The target is a protein from Dikarya containing an alpha/beta hydrolase fold-3 domain. The site runs along its largely hydrophobic N-terminal helix and onto neighbouring loops and a second helical stretch, where arginines lie among nonpolar side chains.

Target sequence: MFSFLAYCYLKTVAVLLRSIIALGGRIAGRPVPRPDEVRHIASRDPWRTIKIHVYHPAKSIKEPRPVLINFHGSGFLLPMHGSDTEFCQTISNNTQYTVLDVPYRLAPENPFPAALNDVEDAIKYALLCSKEFDRTRICLSGFSAGGNLVLAASATLFPPNTFHALIAFYPALDLASDAATKVAPDPKGRVIPIPVARLFNRCYVPPGVDRRDPRISPKYADLERFPHRMLMITAEGDSLALEGEDLARNLGKLPGRHVVSERMAGCNHAWDKRTQAGTPQREARDRAYAMAVDMLNEA

Starting minibinder, 75 residues: RRRRRFDDDSDLDNPWNVLYLMFDDEDGDEFEWYLKQIFRVASRATKKMLASGKYDEKSRKIIRTIFASLAILAL

The two are predicted to dock like this:
Amino acid sequence: MFSFLAYCYLKTVAVLLRSIIALGGRIAGRPVPRPDEVRHIASRDPWRTIKIHVYHPAKSIKEPRPVLINFHGSGFLLPMHGSDTEFCQTISNNTQYTVLDVPYRLAPENPFPAALNDVEDAIKYALLCSKEFDRTRICLSGFSAGGNLVLAASATLFPPNTFHALIAFYPALDLASDAATKVAPDPKGRVIPIPVARLFNRCYVPPGVDRRDPRISPKYADLERFPHRMLMITAEGDSLALEGEDLARNLGKLPGRHVVSERMAGCNHAWDKRTQAGTPQREARDRAYAMAVDMLNEA
Amino acid sequence: RRRRRFDDDSDLDNPWNVLYLMFDDEDGDEFEWYLKQIFRVASRATKKMLASGKYDEKSRKIIRTIFASLAILAL
């Protein structure tokens, strides 16, 4: 656990970062997410629910329907639920999938394993709703820290054949290696600054916790436990690209696996959250999201 | 010569630009540099909000929180 002084420092820095980002969003006029439905699902704590956003498929079929459970990026500390609205809408408009866009508790107030517990609770909710959701087509998606969480949950918390597919965007896989040892494929990339990456990891993983635990660093999980169908999207200017690509390559060597991996040229970490029309970055976003649609529409 | 990425309205539209402002210097681990960059961001945000008419109660609370946090970290 954090010492009192360490916690006060980390909490103050987290509040500062969150406040600056909130202010920027107000200046930019960041649109409020418009999900089709807001649902409060049970957590393992009887005093708390998880407020999720639901996107219903435009290509609707009778229940039970396939479901994609999505988890936003955050660095484990930033309140970014709603940032994946365009992705969620793309999926619901172009597949038969219901999309659940799920928040999770944030560090340093709620360090490991709080976020992972919320991910597990949301997945169990979908599994229990067997009249609404087709248990043979439960899929996961996640961006950045959300990618870490879905990879960790799928490989450590559920039986190997639980998920039909997993879609990861620029996930963090190795919190044990120091951020300074990581490089982007393109040195011109604008990587997450080393002190920021270290801050994120320090907030999420308190002292005395083994960061090689596969629940923290999915790089160390048994490869046989990951879902058989996976899309791994990485960014050329991102220091997390190589570890994502390494996992995808290793999984692709296993028999019976369908693993698609693509490094998006000219893109930095989380590039898809703000793009300008007519730029290569917008085209890359649209192509990456189309690959996710294709993965879900495949049998 | 320093790049101009901090003088542009779009600098605040991307959450990752906020983080880049904090660590623009090669020695960006220095506490004083950190506070200085965050102070610059808060000042620019205030100017933009006044110009856009978005200086409301929620925005004032956020700005007070930023400066309170900066004061705590300066201790």
């Amino acid at each position: 656990m954090f010492s009192f002084l360490a916690y006060c420092y980390l909490k103050t820095v987290a509040v500062l970062l969150r406040s600056i980002i909130a202010l920027g969003g107000r200046i930019a006029g960041r649109p409020v997410p418009r999900p089709d439905e807001v649902r409060h699902i049970a957590s393992r704590d009887p005093w708390r629910t998880i407020k999720i956003h639901v996107y219903h498929p435009a290509k609707s079929i009778k229940e039970p329907r396939p479901v994609l459970i999505n988890f936003h990026g955050s660095g484990f500390l930033l309140p970014m639920h709603g940032s994946d609205t365009e992705f969620c809408q793309t999926i619901s408009n172009n597949t038969q999938y219901t999309v659940l866009d799920v928040p999770y508790r944030l560090a340093p107030e709620n360090p490991f394993p709080a976020a992972l517990n919320d991910v597990e609770d949301a997945i169990k909710y979908a599994l229990l709703c067997s009249k609404e959701f087709d248990r043979t087509r439960i899929c996961l998606s996640g961006f950045s820290a959300g990618g870490n969480l879905v990879l960790a949950a799928s490989a450590t918390l559920f039986p190997p054949n639980t998920f039909h597919a997993l879609i990861a965007f620029y996930p963090a896989l190795d919190l044990a290696s120091d951020a300074a040892t990581k490089v982007a494929p393109d040195p011109k990339g604008r990587v997450i600054p080393i002190p920021v990456a270290r801050l994120f990891n320090r907030c999420y993983v308190p002292p005395g916790v083994d960061r090689r635990d596969p629940r923290i660093s999915p790089k160390y999980a048994d490869l046989e436990r990951f879902p058989h169908r996976m899309l791994m999207i990485t960014a050329e200017g991102d220091s997390l690209a190589l570890e994502g690509e390494d996992l995808a390559r290793n999984l692709g060597k296993l028999p019976g696996r369908h693993v698609v991996s693509e490094r998006m040229a000219g893109c930095n970490h989380a590039w898809d959250k703000r793009t300008q029309a007519g730029t290569p970055q917008r085209e890359a976003r649209d192509r990456a999201y189309a690959m996710a649609v294709d993965m879900l529409n495949e049998a | 010569r320093r790049r101009r990425r901090f003088d542009d309205d779009s600098d605040l539209d991307n959450p990752w630009n906020v983080l880049y402002l904090m660590f623009d210097d090669e020695d960006g681990d220095e506490f004083e540099w950190y506070l200085k960059q965050i102070f610059r961001v808060a000042s620019r945000a205030t100017k933009k909000m006044l110009a856009s008419g978005k200086y409301d109660e929620k925005s004032r609370k956020i700005i007070r929180t930023i400066f309170a946090s900066l004061a705590i970290l300066a201790l």

Nothing here is measured in a lab: both the structures and the effects of substitutions are computed predictions.

At the start, binder helices 3 and 4 lie along the target's N-terminal helix, while helix 2 reaches toward the loops around target Ile192 and His269. Substitutions always refer to the binder. Each variant is built on and compared with the reference, meaning the best design so far.

The first variant, p.Met22Leu with p.Lys58Glu, is predicted to be beneficial. In helix 2, methionine rests against target Leu17, which leucine only grazes. In helix 4, position 58 stays against target Arg26, but glutamate removes a close pairing of positive charges. That relief is a plausible cause, although neither substitution is tested alone. Both are carried forward.

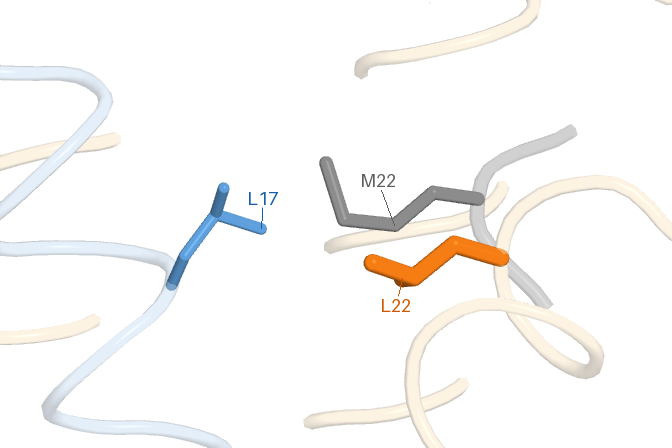
The p.Met22Leu site beside target Leu17, with the old side chain gray, the new one orange and the target blue. The close-ups each come from a single predicted structure, whose polar contacts are dashed; only those that persist from model to model count as bonds in the text.

With p.Asp13Ser and p.Asn14Ser, predicted affinity is much higher. At the end of helix 1, Ser13 keeps the backbone hydrogen bond to target Arg30 and leans on that residue instead of target Ala28 and Arg274. In the adjoining loop, Ser14 stays against target Arg274 but gives up asparagine's hydrogen bond to the target Ala270 backbone. Binder Tyr20 also gains hydrogen bonds with target Arg190, so the smaller side chains may let helix 2 settle better. This becomes the reference.

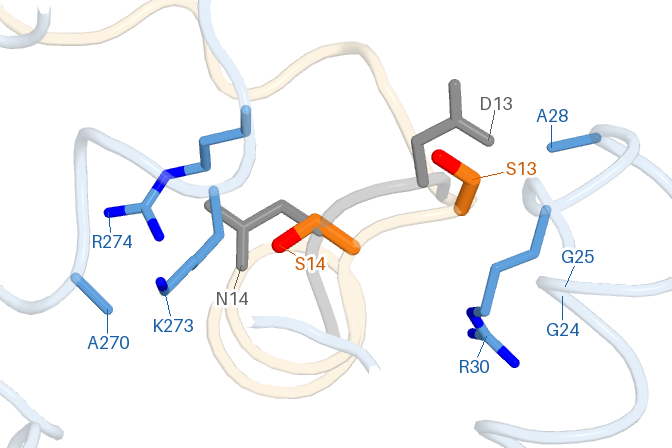
Substitutions p.Asp13Ser and p.Asn14Ser among target Ala28, Arg30, Ala270 and Arg274.

Combining p.Val18Ile and p.Ala45Ile is predicted to be strongly deleterious. Val18 in helix 2 touches target Ile20 and Ile21, whereas isoleucine keeps only Ile21. In helix 3, Ile45 reaches target Leu23 and Ile27, which alanine hardly meets. Elsewhere, binder Asp29 and Glu30 lose their backbone hydrogen bond and salt bridge to target Arg198, suggesting that the extra bulk shifts the binder. The reference stands.

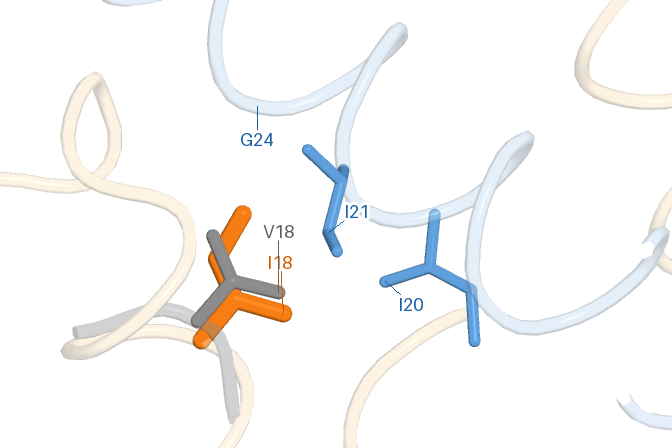
The p.Val18Ile site with target Ile20, Ile21 and Gly24.

Pairing p.Val18Ile with p.Phe31Tyr gives much lower predicted affinity. Position 18 again loses target Ile20. In helix 3, Phe31 sits against target Val13, but the more polar tyrosine only brushes target Tyr9. The links to target Arg198 disappear again. The cost cannot be divided between the substitutions, and the variant is dropped.

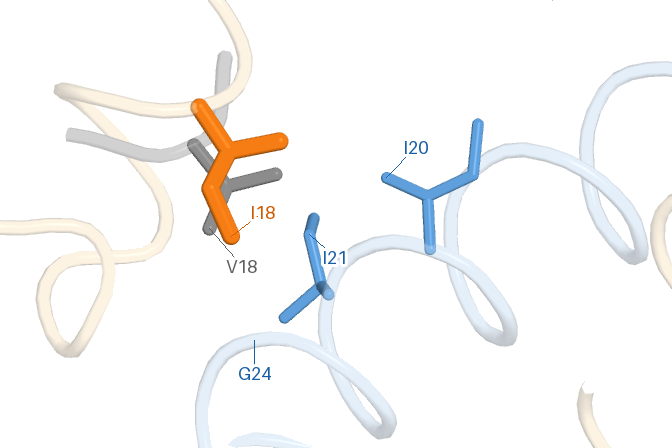
Target Ile20, Ile21 and Gly24 around p.Val18Ile.

For p.Asp9Tyr with p.Tyr20Val, the prediction is strongly deleterious. Asp9 in helix 1 trades a salt bridge with target Arg190 for simple contact. In helix 2, valine still touches that arginine but lacks the hydrogen bonds Tyr20 makes with it, and no longer reaches target Pro193. Stripping polar partners from the arginine probably hurts, and neither change is kept.

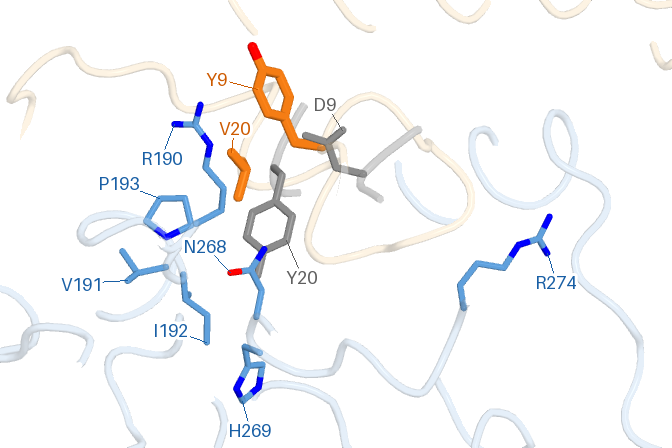
Substitutions p.Tyr20Val and p.Asp9Tyr near target Arg190, Pro193 and Arg274.

Predicted affinity is far lower with p.Phe23Tyr and p.Asp24Tyr. Phe23 in helix 2 occupies a nonpolar patch formed by target Leu17, Pro193 and Val196, while tyrosine merely skims target Pro195, perhaps because its hydroxyl is awkward to bury. In the following loop, replacing Asp24 removes a salt bridge to target Arg190 and supplies no lasting contact. Both are discarded.

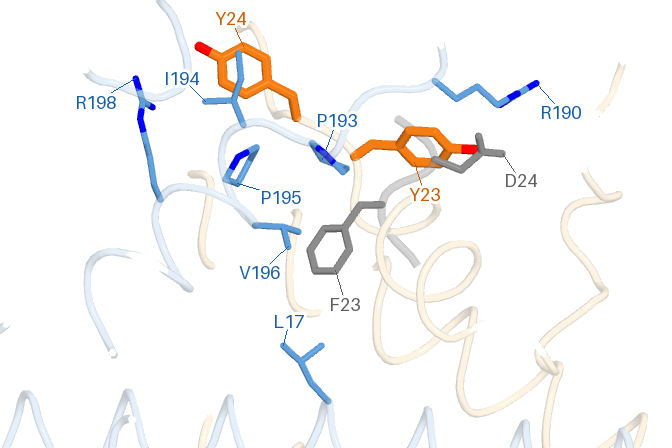
Substitutions p.Phe23Tyr and p.Asp24Tyr with target Leu17, Arg190, Pro193, Pro195 and Val196.

The variant carrying p.Leu12Tyr, p.Asp29Val and p.Glu58Asp is predicted to be strongly deleterious. Leu12 in helix 1 lightly touches the target around Gly24 and Ala28, where tyrosine finds no stable contact. Loop residue 29 loses its backbone hydrogen bond to target Arg198, and the shorter acid at 58 scarcely reaches target Arg26. Binder Ser13 also lets go of target Arg30. Any of these losses could matter, and the reference is unchanged.

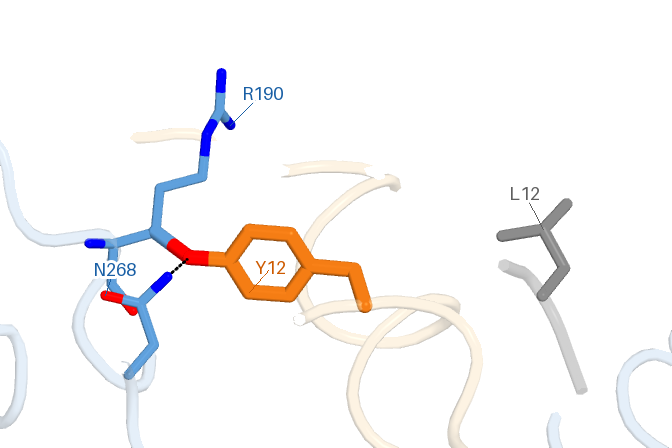
The p.Leu12Tyr site with target Arg190 and Asn268, the old binder overlaid on the new pose.

Introducing p.Arg3Gln and p.Trp16Asp makes predicted affinity much lower. Arg3, in the binder's N-terminal tail, has only glancing contact with target Lys188 and Arg190. Trp16 in helix 2 nestles among target Met80, Ile192, Phe200, His269 and Ala270. The variant cannot be placed reliably, so its contacts are unknown, but a small acid is unlikely to replace an indole in that mostly nonpolar pocket. It is set aside.

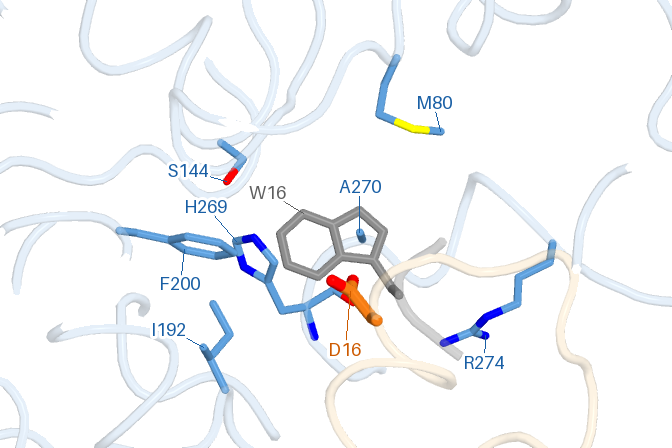
The p.Trp16Asp site among target Met80, Ile192, Phe200, His269 and Ala270.

Together, p.Val18Ile, p.Tyr20Glu and p.Ala45Ile are predicted to be beneficial. Glu20 exchanges tyrosine's hydrogen bonds and ring contacts for salt bridges to target Arg190 and Arg274. Binder Ile18 touches target Ile21, and binder Ile45 meets target Leu23. Binder Asp9 and Leu12 gain contact with target Ile27, although binder Asp24 loses its salt bridge.

The same two isoleucines without Glu20 fare far worse against the same reference, so p.Tyr20Glu accounts for the reversal in this background, probably by placing a negative charge between the arginines. That does not show that the isoleucines help. All three enter the reference.

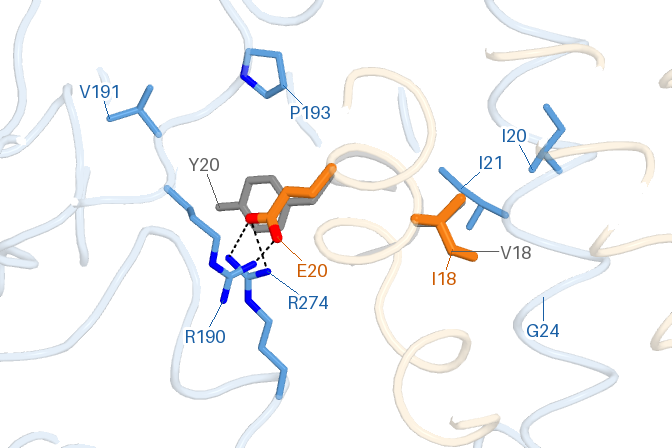
Substitutions p.Tyr20Glu and p.Val18Ile with target Ile20, Ile21, Arg190 and Arg274.

With p.Trp16Glu and p.Leu50Lys, the predicted effect is strongly deleterious. Glu16 forms a salt bridge to target Arg274 but abandons the pocket that tryptophan fills. Position 50 in helix 3 has no persistent target contact before or after. The likely lesson is that a charge pair cannot make up for the lost ring burial. Neither is retained.

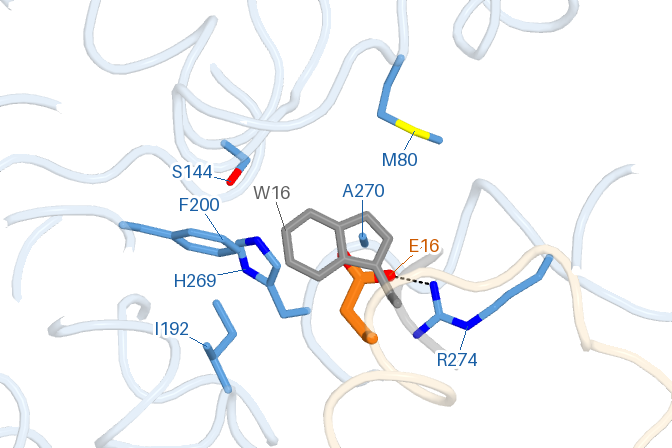
The p.Trp16Glu site with target Met80, Ile192, Phe200 and Arg274.

Substituting p.Trp16Tyr and p.Phe31Tyr leaves predicted affinity far lower. Tyr16 keeps target His269 and Ala270 but loses target Met80, Ile192, Phe200 and Arg274, suggesting that a smaller ring cannot span the pocket. Binder residue 31 moves from target Val13 to target Tyr9, and binder Glu20 loses its bridge to target Arg274. Either substitution may contribute, and the reference stays.

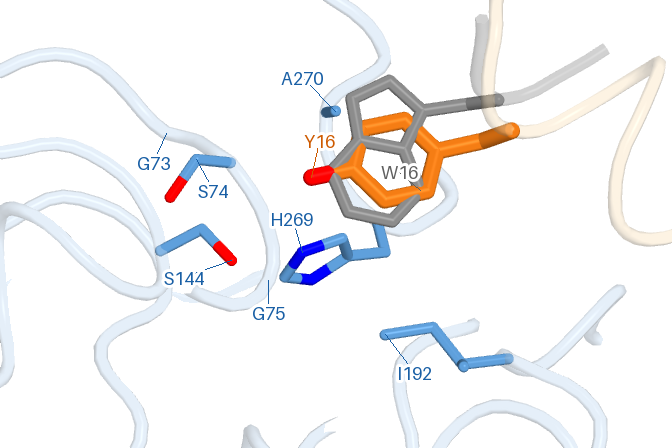
The p.Trp16Tyr site near target Ser144, Ile192, His269 and Ala270.

The pair p.Leu12Ala and p.Glu26Arg is predicted to be strongly deleterious. Binder Leu12 now lies against target Gly24 and Ile27, contacts that alanine does not maintain. Loop residue 26 goes from no regular contact to brushing target Val191, and binder Ser13 loses its hydrogen bond to target Arg30. A loosened helix 1 and added positive charge near an arginine-rich surface are both possible causes. The pair is dropped.

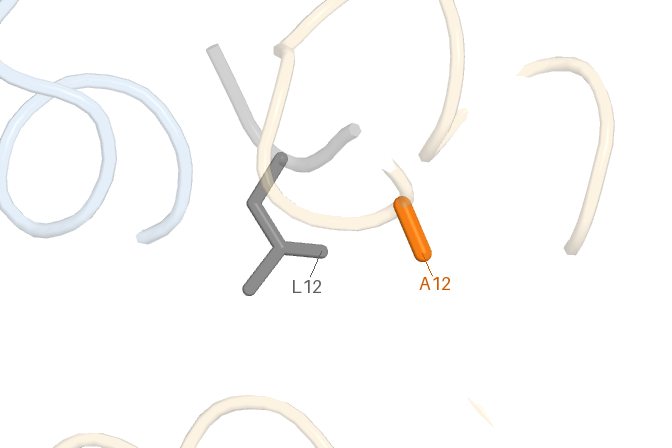
The p.Leu12Ala site, with the old binder overlaid on the new pose and no target residue near enough to draw.

For p.Asp8Gln plus p.Asp56Asn, predicted affinity is much lower. Asp8, just before helix 1, hardly meets target Gln276, while glutamine hydrogen bonds to target Asn268 and Arg274. In the loop before helix 4, Asn56 reduces the salt bridge with target Arg26 to a hydrogen bond. Losing negative charge may be the cost, or the new bonds may draw the binder's N-terminus out of position. Neither goes forward.

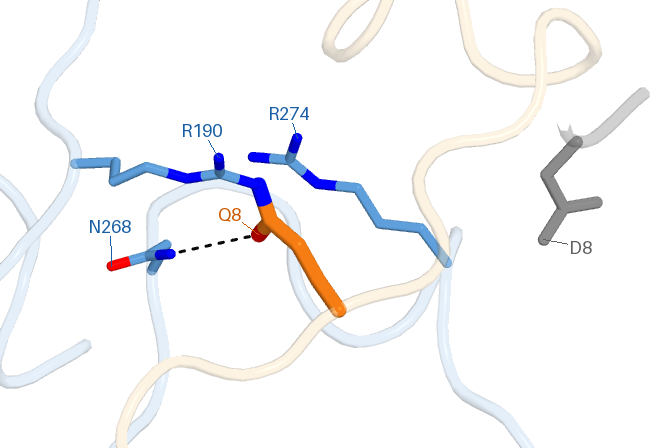
The p.Asp8Gln site with target Arg190, Asn268 and Arg274, the old binder overlaid on the new pose.

A variant with p.Asp9Lys, p.Ser10Asp and p.Phe23Leu is predicted to be strongly deleterious. In the reference's helix 1, Asp9 touches target Ile27 and Ser10 grazes target Gln276, while binder Phe23 covers target Pro193, Pro195 and Val196. No dependable arrangement emerges for the variant, so blaming the lost ring or the charge reversal is conjecture. The reference holds.

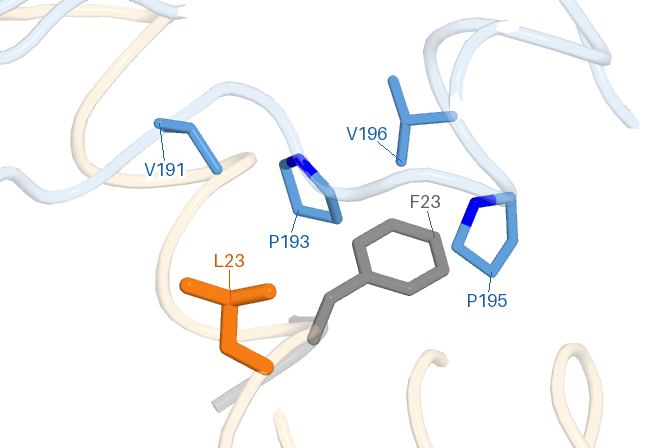
The p.Phe23Leu site beside target Val191, Pro193, Pro195 and Val196.

With p.Glu58Pro and p.Ile62Val, predicted affinity is far lower. Both lie in helix 4, where Glu58 rests on target Arg26 and Ile62 on target Ser19 and Leu23. Proline could disturb the helix and valine offers less nonpolar surface, but the variant's placement is too uncertain to confirm either idea. It is not kept.

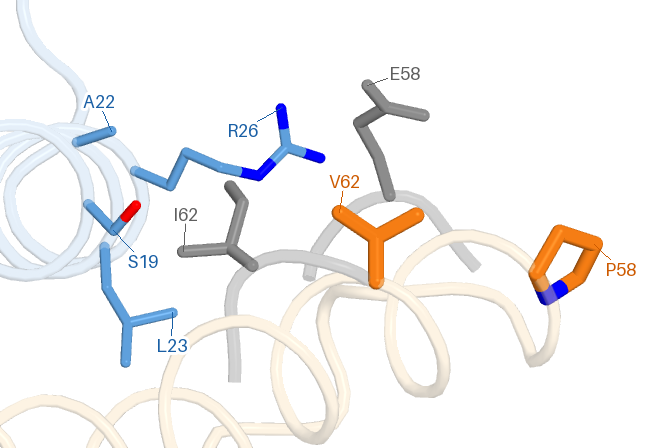
Substitutions p.Ile62Val and p.Glu58Pro near target Ser19, Leu23 and Arg26, the variant overlaid on the earlier pose.

The combination of p.Ser14Trp, p.Glu32Val and p.Thr65Leu is predicted to be strongly deleterious. Beforehand, binder Ser14 sits against target Arg274, Glu32 in helix 3 hydrogen bonds to target Tyr9, and Thr65 in helix 4 skims target Val15 and Ser19. Tryptophan may crowd the loop, and a valine side chain cannot hydrogen bond, but there is no trustworthy model of the new contacts. These are discarded too.

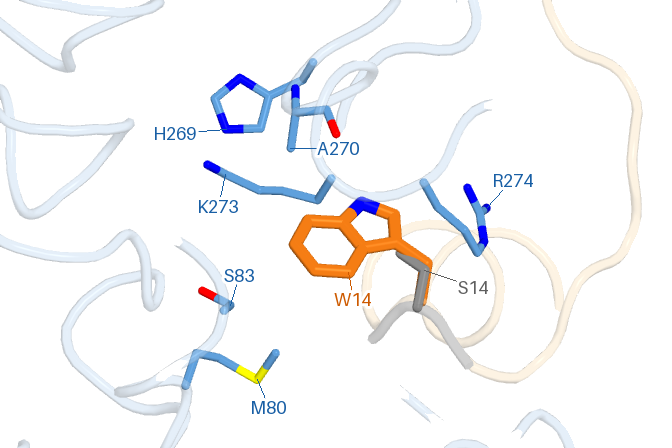
The p.Ser14Trp site among target Met80, His269, Ala270 and Arg274.

The best design overall therefore carries p.Asp13Ser, p.Asn14Ser, p.Val18Ile, p.Tyr20Glu, p.Met22Leu, p.Ala45Ile and p.Lys58Glu. Its predicted affinity is much higher than the starting design's, and its interface is modelled with confidence.

Final sequence: RRRRRFDDDSDLSSPWNILELLFDDEDGDEFEWYLKQIFRVASRITKKMLASGKYDEESRKIIRTIFASLAILAL

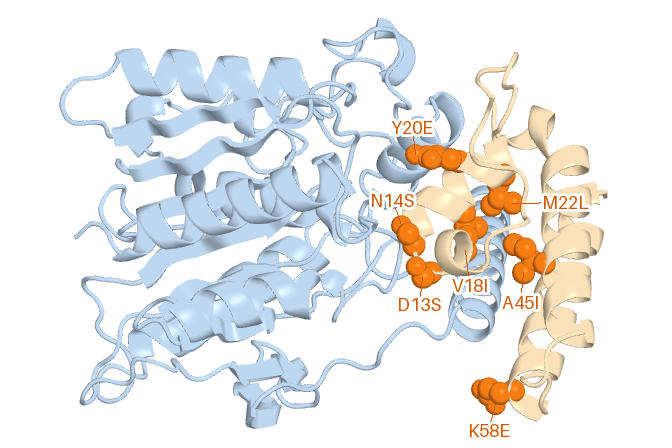
The final complex, with the target pale blue, the binder pale orange and side chains that differ from the start as orange spheres.

The predictions favor a binder with large hydrophobic anchors: Trp16 in the pocket between target Met80, Ile192 and Phe200, Phe23 on target Pro193 and Val196, and Phe31 on target Val13. Binder Leu12, Met49, Ile62, Ile66, Leu70 and Leu73 supply nonpolar cover along the target's N-terminal helix, though most of these are never varied.

Around that core, they favor acids facing the target's arginines: Glu20 between target Arg190 and Arg274, Glu30 at target Arg198, and Asp56 and Glu58 by target Arg26. Small serines suit binder positions 13 and 14. Since the substitutions come in groups, the cautions are tentative: avoid shrinking the anchors or making them more polar, adding bulk at binder positions 12 and 14, and neutralizing or reversing the acids that face those arginines.